Researcher: The target is an inhibitor I9 domain-containing protein from an unclassified Janthinobacterium, possibly just one domain of it.

Target sequence: MQIASAERHAYIVLLAEPPLASYTVQGQHLESDSEAARRYVLDLEEKQNAVLALLGNVPVQYHYTVTLNGFAALLTENEVSRLKVIPGVTQVSSATVEQVNGAAINNKQQ

Starting nanobody: QVQLQESGGGLEQPGGSLRLSCATSGVDFSRAVFGWYRQAPGKQRELVATFVEGYPPLYADFVEGRFTISRDNAKNTVYLQMNGLRPEDTAVYYCHAAVRRPGTPRQVGYWGQGTQVTVSS

Predicted starting complex, target first:
């Protein structure tokens, strides 16, 4: 029986809007600490939080707005499947490091 | 203070290879988000590849498997291996790091000076 959907693993989730580093106004990139940059970061975070709200109260580890636009969260398999069909979600990638039993599974045989 | 310095650019023929390096200092390598960006003349800066600790690398679609981002934690250096170069890859390539400053939840972006890659037919 497969009940792994209740177990949470770390994922990074990317959204469609450009991150701050790619965003331009009139062909110019914004300074990281400018008021325009802060406003844009808040807009990205609002869209990330809207996606998270569709899943309910999942544990969020990080919000990324600068180099990439997205978030890291602890998700079940069911939540991952639901994310993949949400408009504006472009990628869902699992962490490369195993969670609870990582030391035993991460034996460096490769 | 955070410093990023790119090297390894140059002139290549189509189909050629280059390896870009980004030496970093003043950043906690394990907690920063690194990326390579490029900017061609008259174009906007665009993401090429990004690396987040603990996750597989992420690439722009135009990379089409030709480039590989990697890092050497002991040397605090990020790399971009570029194979199968094309004239449309001609651009200034920038290393970028997003770092969380103490006392704020927000990440701050830092750019290197850039290294020119020119691919001429």
């Amino acid at each position: 029986m497969q009940i792994a959907s209740a177990e949470r693993h770390a994922y990074i989730v990317l959204l469609a809007e450009p991150p701050l580093a790619s965003y331009t106004v009139q062909g110019q990139h914004l300074e990281s600490d400018s008021e325009a940059a802060r406003r844009y970061v808040l807009d990205l975070e609002e869209k990330q939080n809207a996606v998270l709200a569709l899943l309910g109260n999942v544990p969020v580890q990080y919000h990324y707005t600068v180099t990439l636009n997205g978030f890291a969260a602890l998700l079940t398999e069911n939540e991952v499947s639901r994310l993949k069909v949400i408009p504006g979600v472009t990628q869902v990638s699992s962490a490369t490091v195993e969670q609870v039993n990582g030391a035993a599974i991460n034996n460096k045989q490769q | 203070q955070v410093q990023l310095q790119e090297s390894g650019g140059g002139l290549e023929q189509p189909g050629g290879s280059l390896r870009l390096s980004c030496a970093t200092s003043g950043v906690d390598f394990s907690r920063a988000v690194f990326g390579w960006y490029r900017q061609a003349p008259g174009k906007q800066r665009e993401l090429v590849a990004t690396f987040v600790e603990g996750y597989p690398p992420l690439y722009a679609d135009f990379v089409e498997g030709r480039f590989t981002i990697s890092r050497d934690n002991a040397k605090n250096t990020v790399y971009l291996q570029m194979n199968g170069l094309r004239p449309e890859d001609t651009a200034v390539y920038y290393c970028h790091a997003a770092v969380r400053r103490p006392g704020t939840p927000r990440q701050v972006g830092y750019w290197g000076q850039g290294t020119q890659v020119t691919v001429s037919s």

How does the binder sit?

Modeller: Structures and outcomes here are all computed, with no binder made or assayed. Numbering is sequential along each chain, not an antibody scheme. In CDR2, Tyr55 lies against target residues 10–12, 94 and 95. Binder Val33, Tyr37 and His96 gather around target Thr67, while framework residues Gln44 and Arg45 reach target Thr24 and His29. This design is the first template.

Researcher: What does Gly35Arg/Tyr55Trp/Val108Asp do?

Modeller: Predicted affinity decreases sharply, and no reliable pose emerges. Binder Gly35 sits near target Thr67, where arginine may not fit, but the bulkier tryptophan or new aspartate could also be responsible.

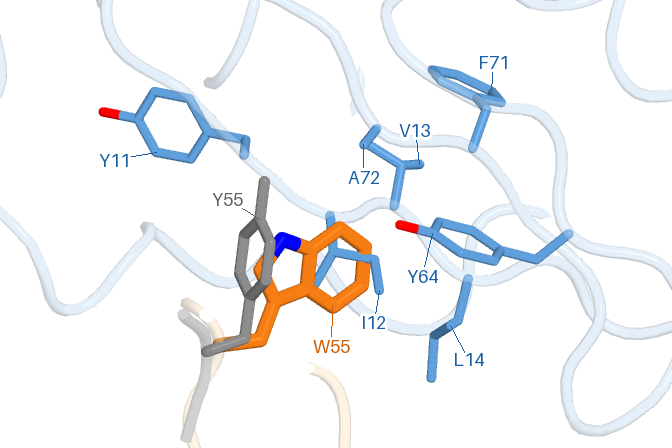
Tyr55Trp overlaid on the earlier pose near target Tyr11, Ile12 and Tyr64, with the old side chain gray, the new orange and target residues blue. These views use one predicted model apiece and draw its polar contacts as dashes; some don't hold up in repeat predictions, and the text doesn't count them.

Researcher: And Tyr55Phe/Gln107Glu?

Modeller: It outperforms in silico and becomes the template. Phe55 keeps the ring's contacts and adds target Ala72. Glu107, in CDR3, hydrogen-bonds to the backbone of target Thr65 and Val66, which glutamine only grazed. A carboxylate suits backbone NH groups, though either substitution could supply the gain.

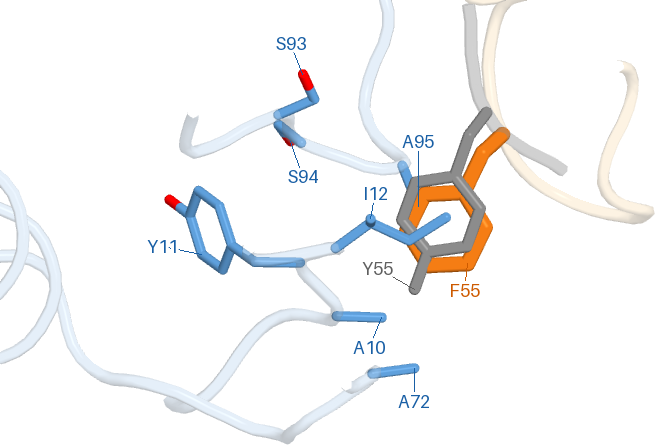
Tyr55Phe with target Ala10, Tyr11, Ile12 and Ala72.

Researcher: What about Ala98Val/Arg100Ser in CDR3?

Modeller: That is a predicted loss. Val98 adds target Thr67 to its Val66 contact, but Ser100 gives up arginine's packing against target Tyr62. The binder shifts, pulling its Val33 off target Tyr64 and Thr67.

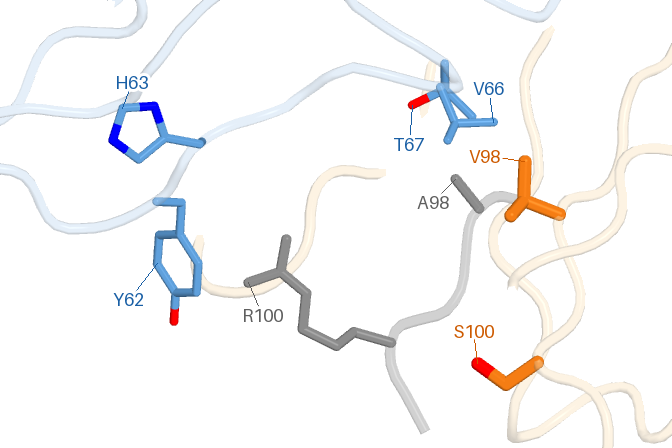
Ala98Val/Arg100Ser with target Tyr62, Val66 and Thr67.

Researcher: Next, Val33Phe/Thr50Ser?

Modeller: The calculation disfavors it. Phe33 loses valine's contacts with target Tyr64 and Thr67, perhaps because the ring is too large. Ser50, a methyl group shorter, only brushes target Leu68, and binder Glu107 loses its backbone bonds.

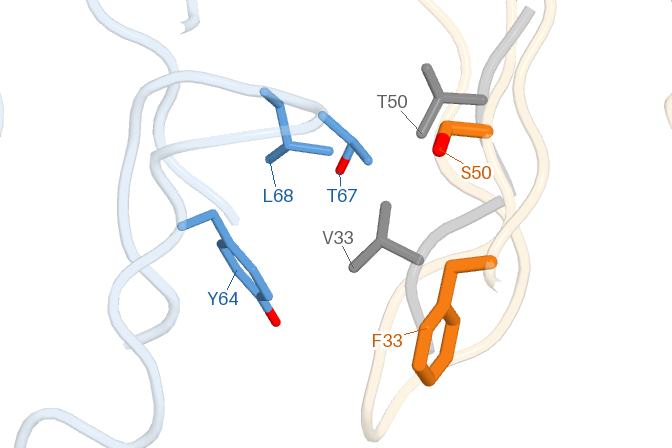
Val33Phe/Thr50Ser with target Tyr64, Thr67 and Leu68.

Researcher: How does Asp28Thr/Arg31Tyr/Phe34Leu fare in CDR1?

Modeller: Predicted affinity increases, making this the template. None of the new residues touches the target steadily, so their contacts offer no explanation. The effect may be indirect: binder Arg45 gains a backbone hydrogen bond to target His29, and binder Leu58 meets target Ile12.

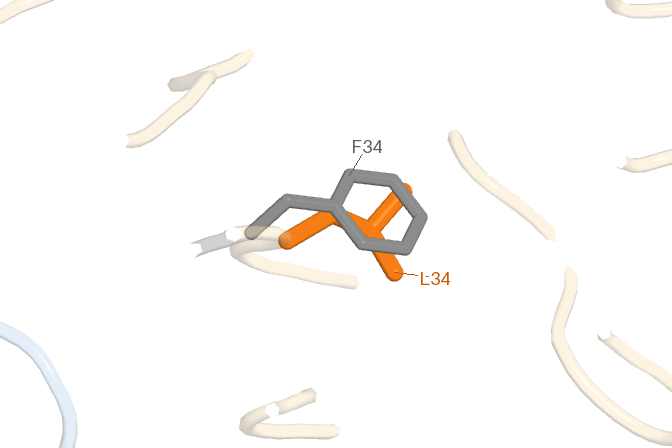
Phe34Leu, with no target residue close enough to draw.

Researcher: And Pro56Thr/His96Phe?

Modeller: The calculation favors it, and both substitutions carry forward. Pro56 rested against target Ala95; Thr56 hydrogen-bonds to target Ser93 and Ser94, having the backbone NH and hydroxyl that proline lacks. Phe96 still leans on target Thr67, without histidine's hydrogen bond. Binder Tyr31 also settles against target Gln61, Tyr62 and Tyr64. The substitutions' shares cannot be separated.

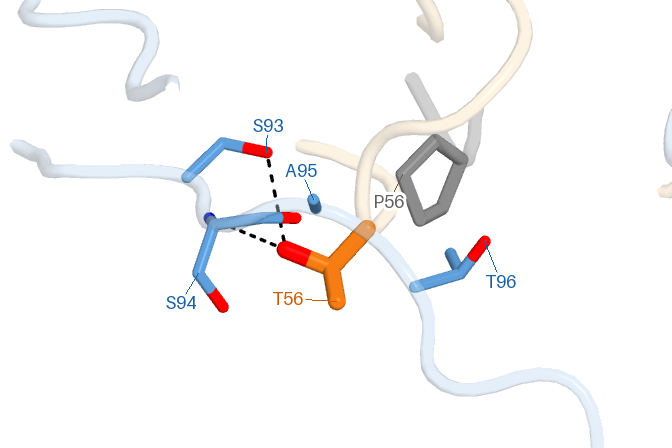
Pro56Thr with target Ser93, Ser94, Ala95 and Thr96.

Researcher: What happens with Thr56Ser/Phe96Leu?

Modeller: It underperforms in silico. Ser56 keeps a hydroxyl yet loses the bonds to target Ser93 and Ser94, suggesting threonine's branch helps position it. Leu96 still touches target Thr67, but binder Tyr31 comes away.

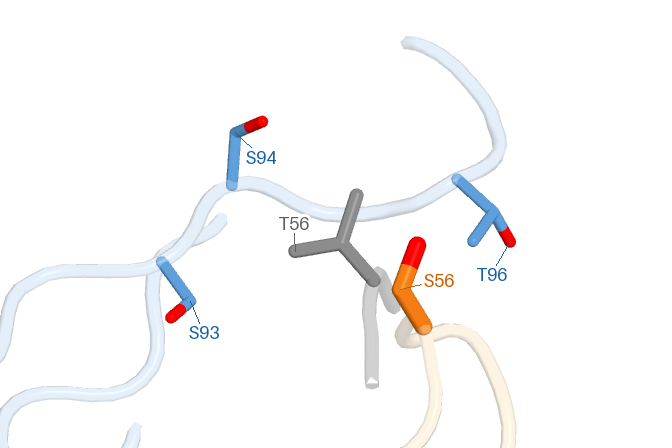
Thr56Ser with target Ser93, Ser94 and Thr96.

Researcher: Leu58Arg/Val99Ile?

Modeller: Predicted affinity decreases. Arg58 stays against target Leu14 and gains a hydrogen bond to target Gln91, but leaves Ser93, to which binder Thr56 also loses a bond. Arginine may disturb that strand contact. Ile99, like valine, only skims target Tyr62.

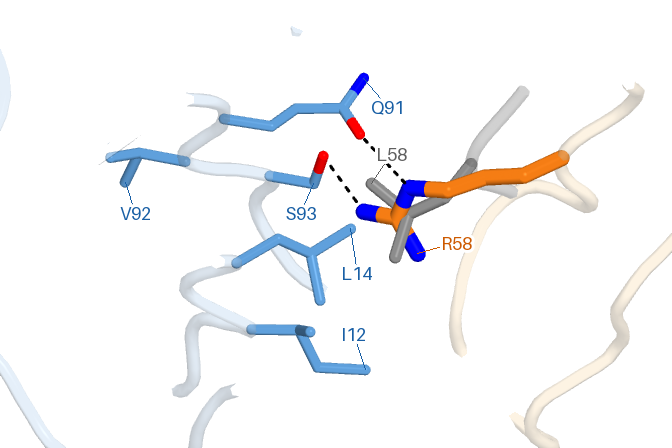
Leu58Arg with target Leu14, Gln91 and Ser93.

Researcher: How about Phe55Leu/Phe96Gln?

Modeller: A large predicted loss follows. Of the target patch that Phe55 covered, leucine reaches only Ile12, probably because it lacks a broad, flat face. Gln96 adds a hydrogen bond to target Thr67, while binder Tyr31 loses its hold.

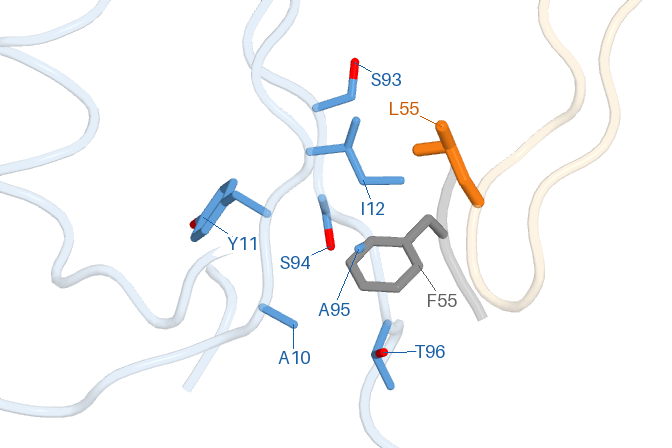
Phe55Leu with target Ala10, Tyr11, Ile12 and Ala95.

Researcher: And Thr56His/Leu58Thr/Tyr59Pro in CDR2?

Modeller: This variant is strongly disfavored by the calculation. His56 keeps the backbone pairing with target Ser94 but drops threonine's other bonds. The shorter Thr58 misses target Leu14 and Ser93. Pro59 loses the backbone bond to target Gln91, consistent with proline's missing NH.

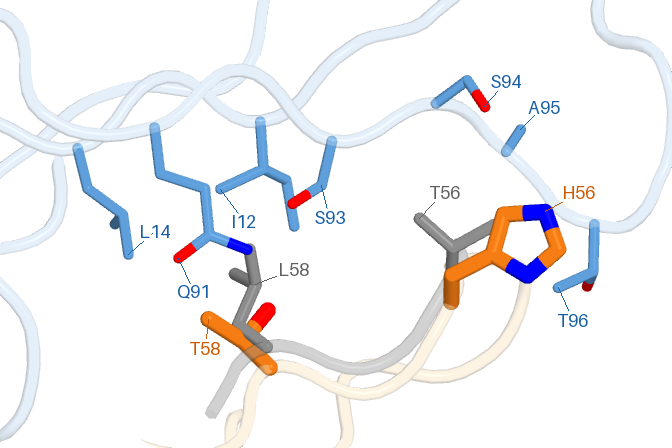
Thr56His/Leu58Thr with target Leu14, Gln91, Ser93 and Ser94.

Researcher: What does Ser30Leu/Tyr31Arg/Gly109Trp give?

Modeller: A predicted loss. Neither Leu30 nor Arg31 holds the target, so tyrosine's contacts disappear. Trp109 adds packing against target Leu20, Ser32 and Val66, but nearby binder Glu107 loses target Tyr64 and its bond to Thr65. The large ring may crowd it.

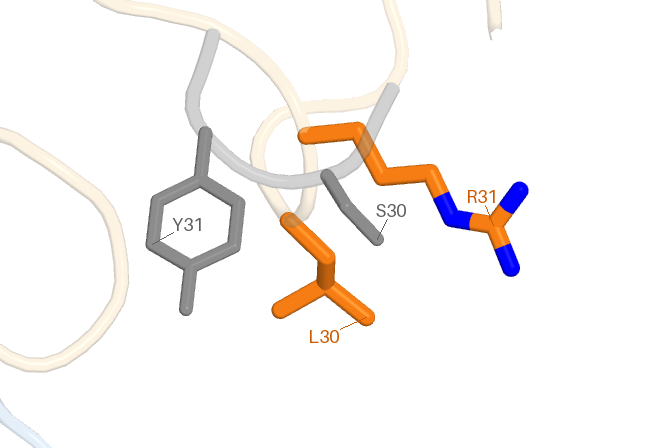
Tyr31Arg/Ser30Leu, with the old binder overlaid on the new pose and no target residue close enough to draw.

Researcher: Val33Ile/Phe96His?

Modeller: It underperforms badly in silico. Ile33 keeps target Tyr64 but trades Leu68 for Thr67. His96 restores its hydrogen bond to target Thr67, while binder Tyr31 detaches. Either side chain may alter how the binder seats on this loop.

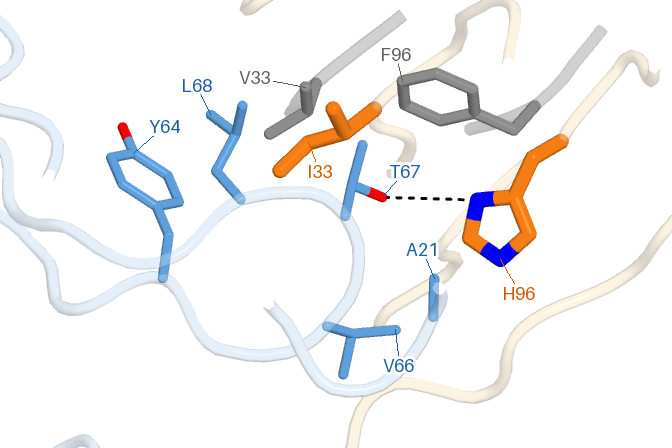
Val33Ile/Phe96His with target Tyr64, Thr67 and Leu68.

Researcher: What about Val52Ile/Phe55Glu?

Modeller: Predicted affinity decreases steeply, with no dependable pose. Both original residues lie against target Ile12. Putting a charge on that hydrophobic surface is the likelier problem, although isoleucine's extra bulk is not ruled out.

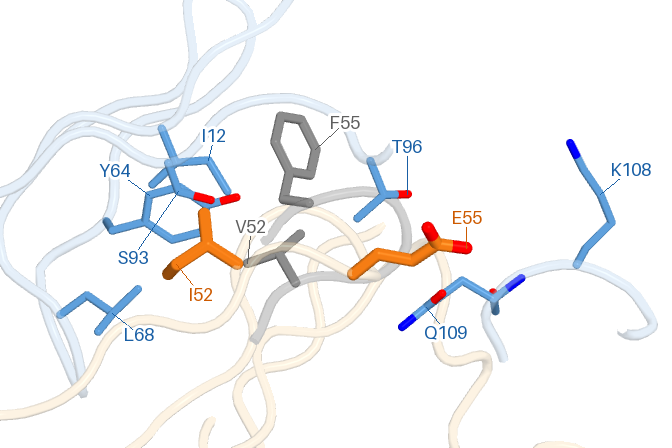
Phe55Glu/Val52Ile overlaid on the earlier pose near target Ile12, Tyr64 and Leu68.

Researcher: And Tyr31Arg/Arg100Pro?

Modeller: Predicted affinity is essentially unchanged, and the template stays. Arg31 loses tyrosine's contacts, and Pro100 loses arginine's bonds to target Tyr62 and His63. Possibly in compensation, binder Thr104 and Pro105 meet target Val41, and binder Arg106 leaves the like-charged target Arg38. So neither Tyr31 nor Arg100 appears indispensable.

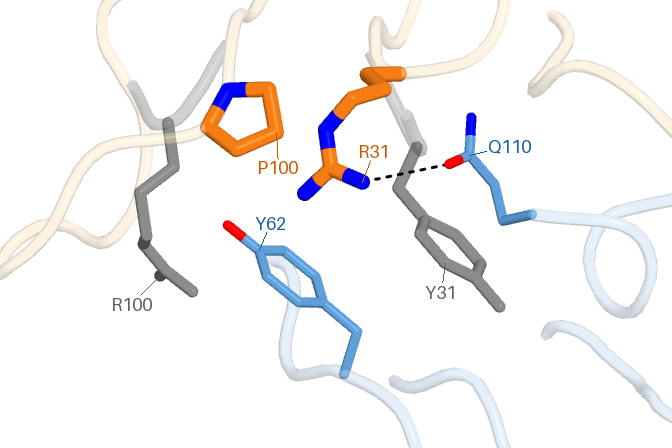
Tyr31Arg/Arg100Pro near target Tyr62, with the old binder overlaid on the new pose.

Researcher: How does Ser30Phe/Val33Trp/Phe55Val do?

Modeller: The calculation heavily disfavors it and leaves the pose uncertain. Tryptophan may overfill binder Val33's place against target Tyr64 and Leu68, while Val55 probably cannot cover the ring's patch. Ser30 had only grazed target Tyr62.

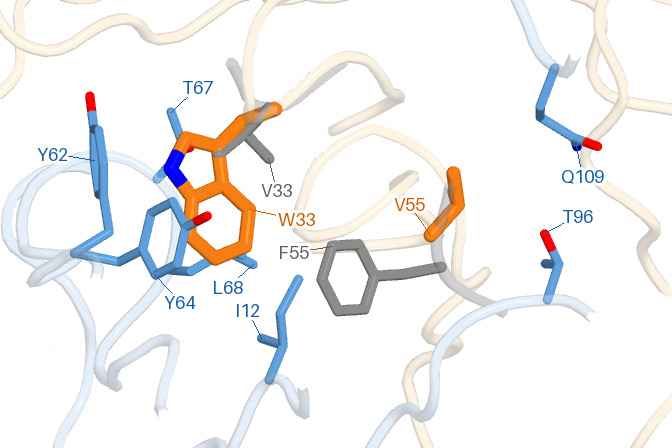
Phe55Val/Val33Trp overlaid on the earlier pose near target Ile12, Tyr64 and Leu68.

Researcher: Thr50Gln/Glu53Ile/Tyr59Leu?

Modeller: The predicted loss is large. Gln50 keeps target Leu68 and adds hydrogen bonds to target Thr67, but the pose moves, perhaps to accommodate its length. Binder residues 56 and 59 lose their bonds to target Ser93 and Gln91, respectively. Binder position 53 has no steady contact either way.

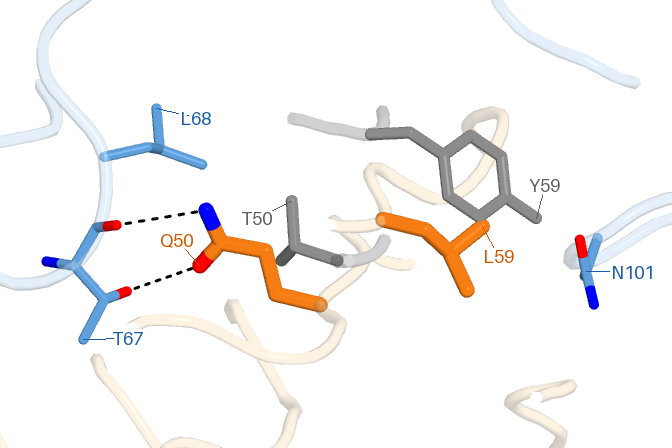
Thr50Gln/Tyr59Leu with target Thr67 and Leu68.

Researcher: What of Leu58Asn/Phe96Asp/Arg106Phe?

Modeller: It falls far behind in silico, despite new hydrogen bonds from Asn58 to target Gln91 and Ser93, and from Asp96 to target Thr67. Phe106 exchanges target Arg38 for Val41, and binder Tyr31 loses contacts. Stripping water from the new polar groups, especially aspartate, may cost more than their bonds return.

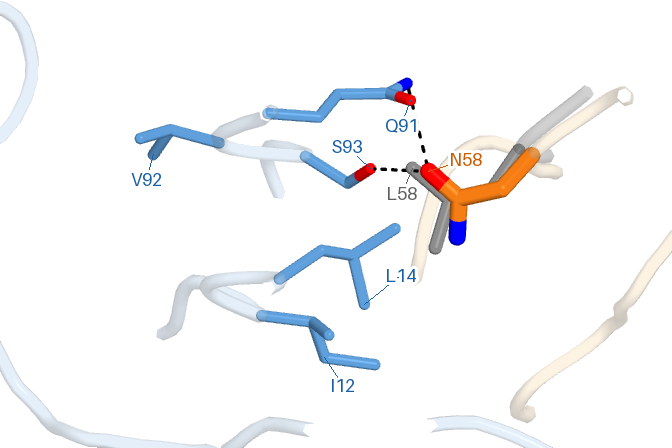
Leu58Asn with target Leu14, Gln91 and Ser93.

Researcher: And Ser30Gly/Gly54Ala/Phe55Thr?

Modeller: Predicted affinity decreases. Ala54 loses glycine's backbone bonds to target Thr96, possibly because the loop needs glycine's flexibility. Thr55 abandons target residues 10–12, touching only Ala95 and Thr96. The binder shifts, and its Gly30 makes no lasting contact.

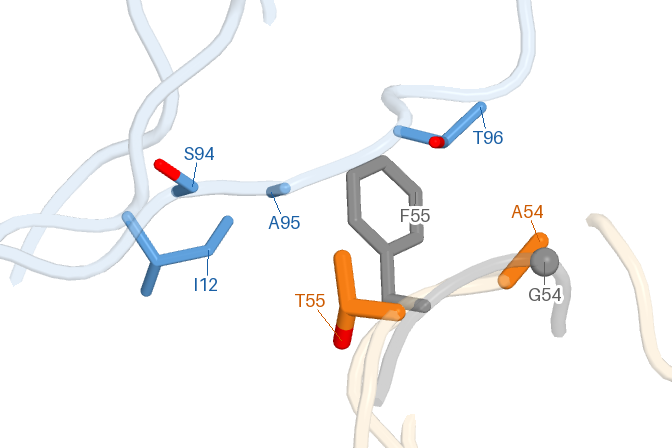
Phe55Thr/Gly54Ala near target Ile12, Ala95 and Thr96, with the old binder overlaid on the new pose.

Researcher: What about Tyr31Asn/Tyr59Asn/Arg106Met?

Modeller: It is disfavored by the calculation. Asn31 loses tyrosine's contacts, while Asn59 keeps the backbone bond to target Gln91. Met106 swaps the repulsion with target Arg38 for packing against Val41, but neighboring binder Glu107 loses its bonds to target Thr65 and Val66, which may outweigh that relief.

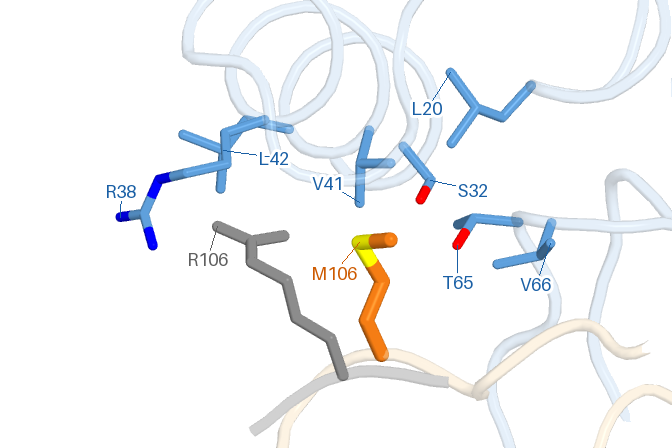
Arg106Met with target Arg38, Val41, Thr65 and Val66.

Researcher: Which design comes out best overall?

Modeller: The template carrying Asp28Thr/Arg31Tyr/Phe34Leu/Tyr55Phe/Pro56Thr/His96Phe/Gln107Glu. It far outperforms the starting design in silico, and its interface is modelled with confidence.

Final sequence: QVQLQESGGGLEQPGGSLRLSCATSGVTFSYAVLGWYRQAPGKQRELVATFVEGFTPLYADFVEGRFTISRDNAKNTVYLQMNGLRPEDTAVYYCFAAVRRPGTPREVGYWGQGTQVTVSS

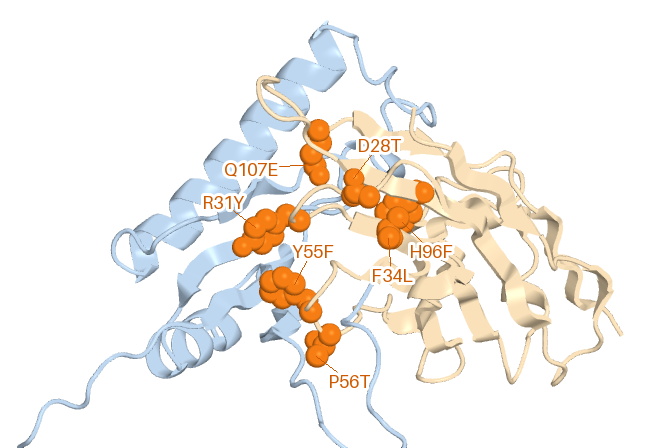
The final complex, with the target pale blue, the binder pale orange and side chains that differ from the start as orange spheres.

Researcher: So what does this target want from a binder?

Modeller: Since substitutions came in groups, preferences at single positions are inferences. In CDR2, the predictions favor phenylalanine at 55 over target Ala10, Tyr11 and Ile12, and leucine at 58 against target Leu14. Binder Gly54, Thr56 and the backbone of 59 supply hydrogen bonds along target residues 91–96.

Around target residues 64–68, they favor compact Val33 and Thr50, an aromatic Phe96, and Glu107 bonding to the backbone. Framework residues Tyr37, Arg45 and Trp111 extend the interface to target Ala21.

The predictions argue against small or charged residues at binder position 55, bulk at 33, proline at 56 or 59, and polar replacements at 58 or 96. Here, a new hydrogen bond or contact is generally a poor trade if it unseats CDR2 or Glu107.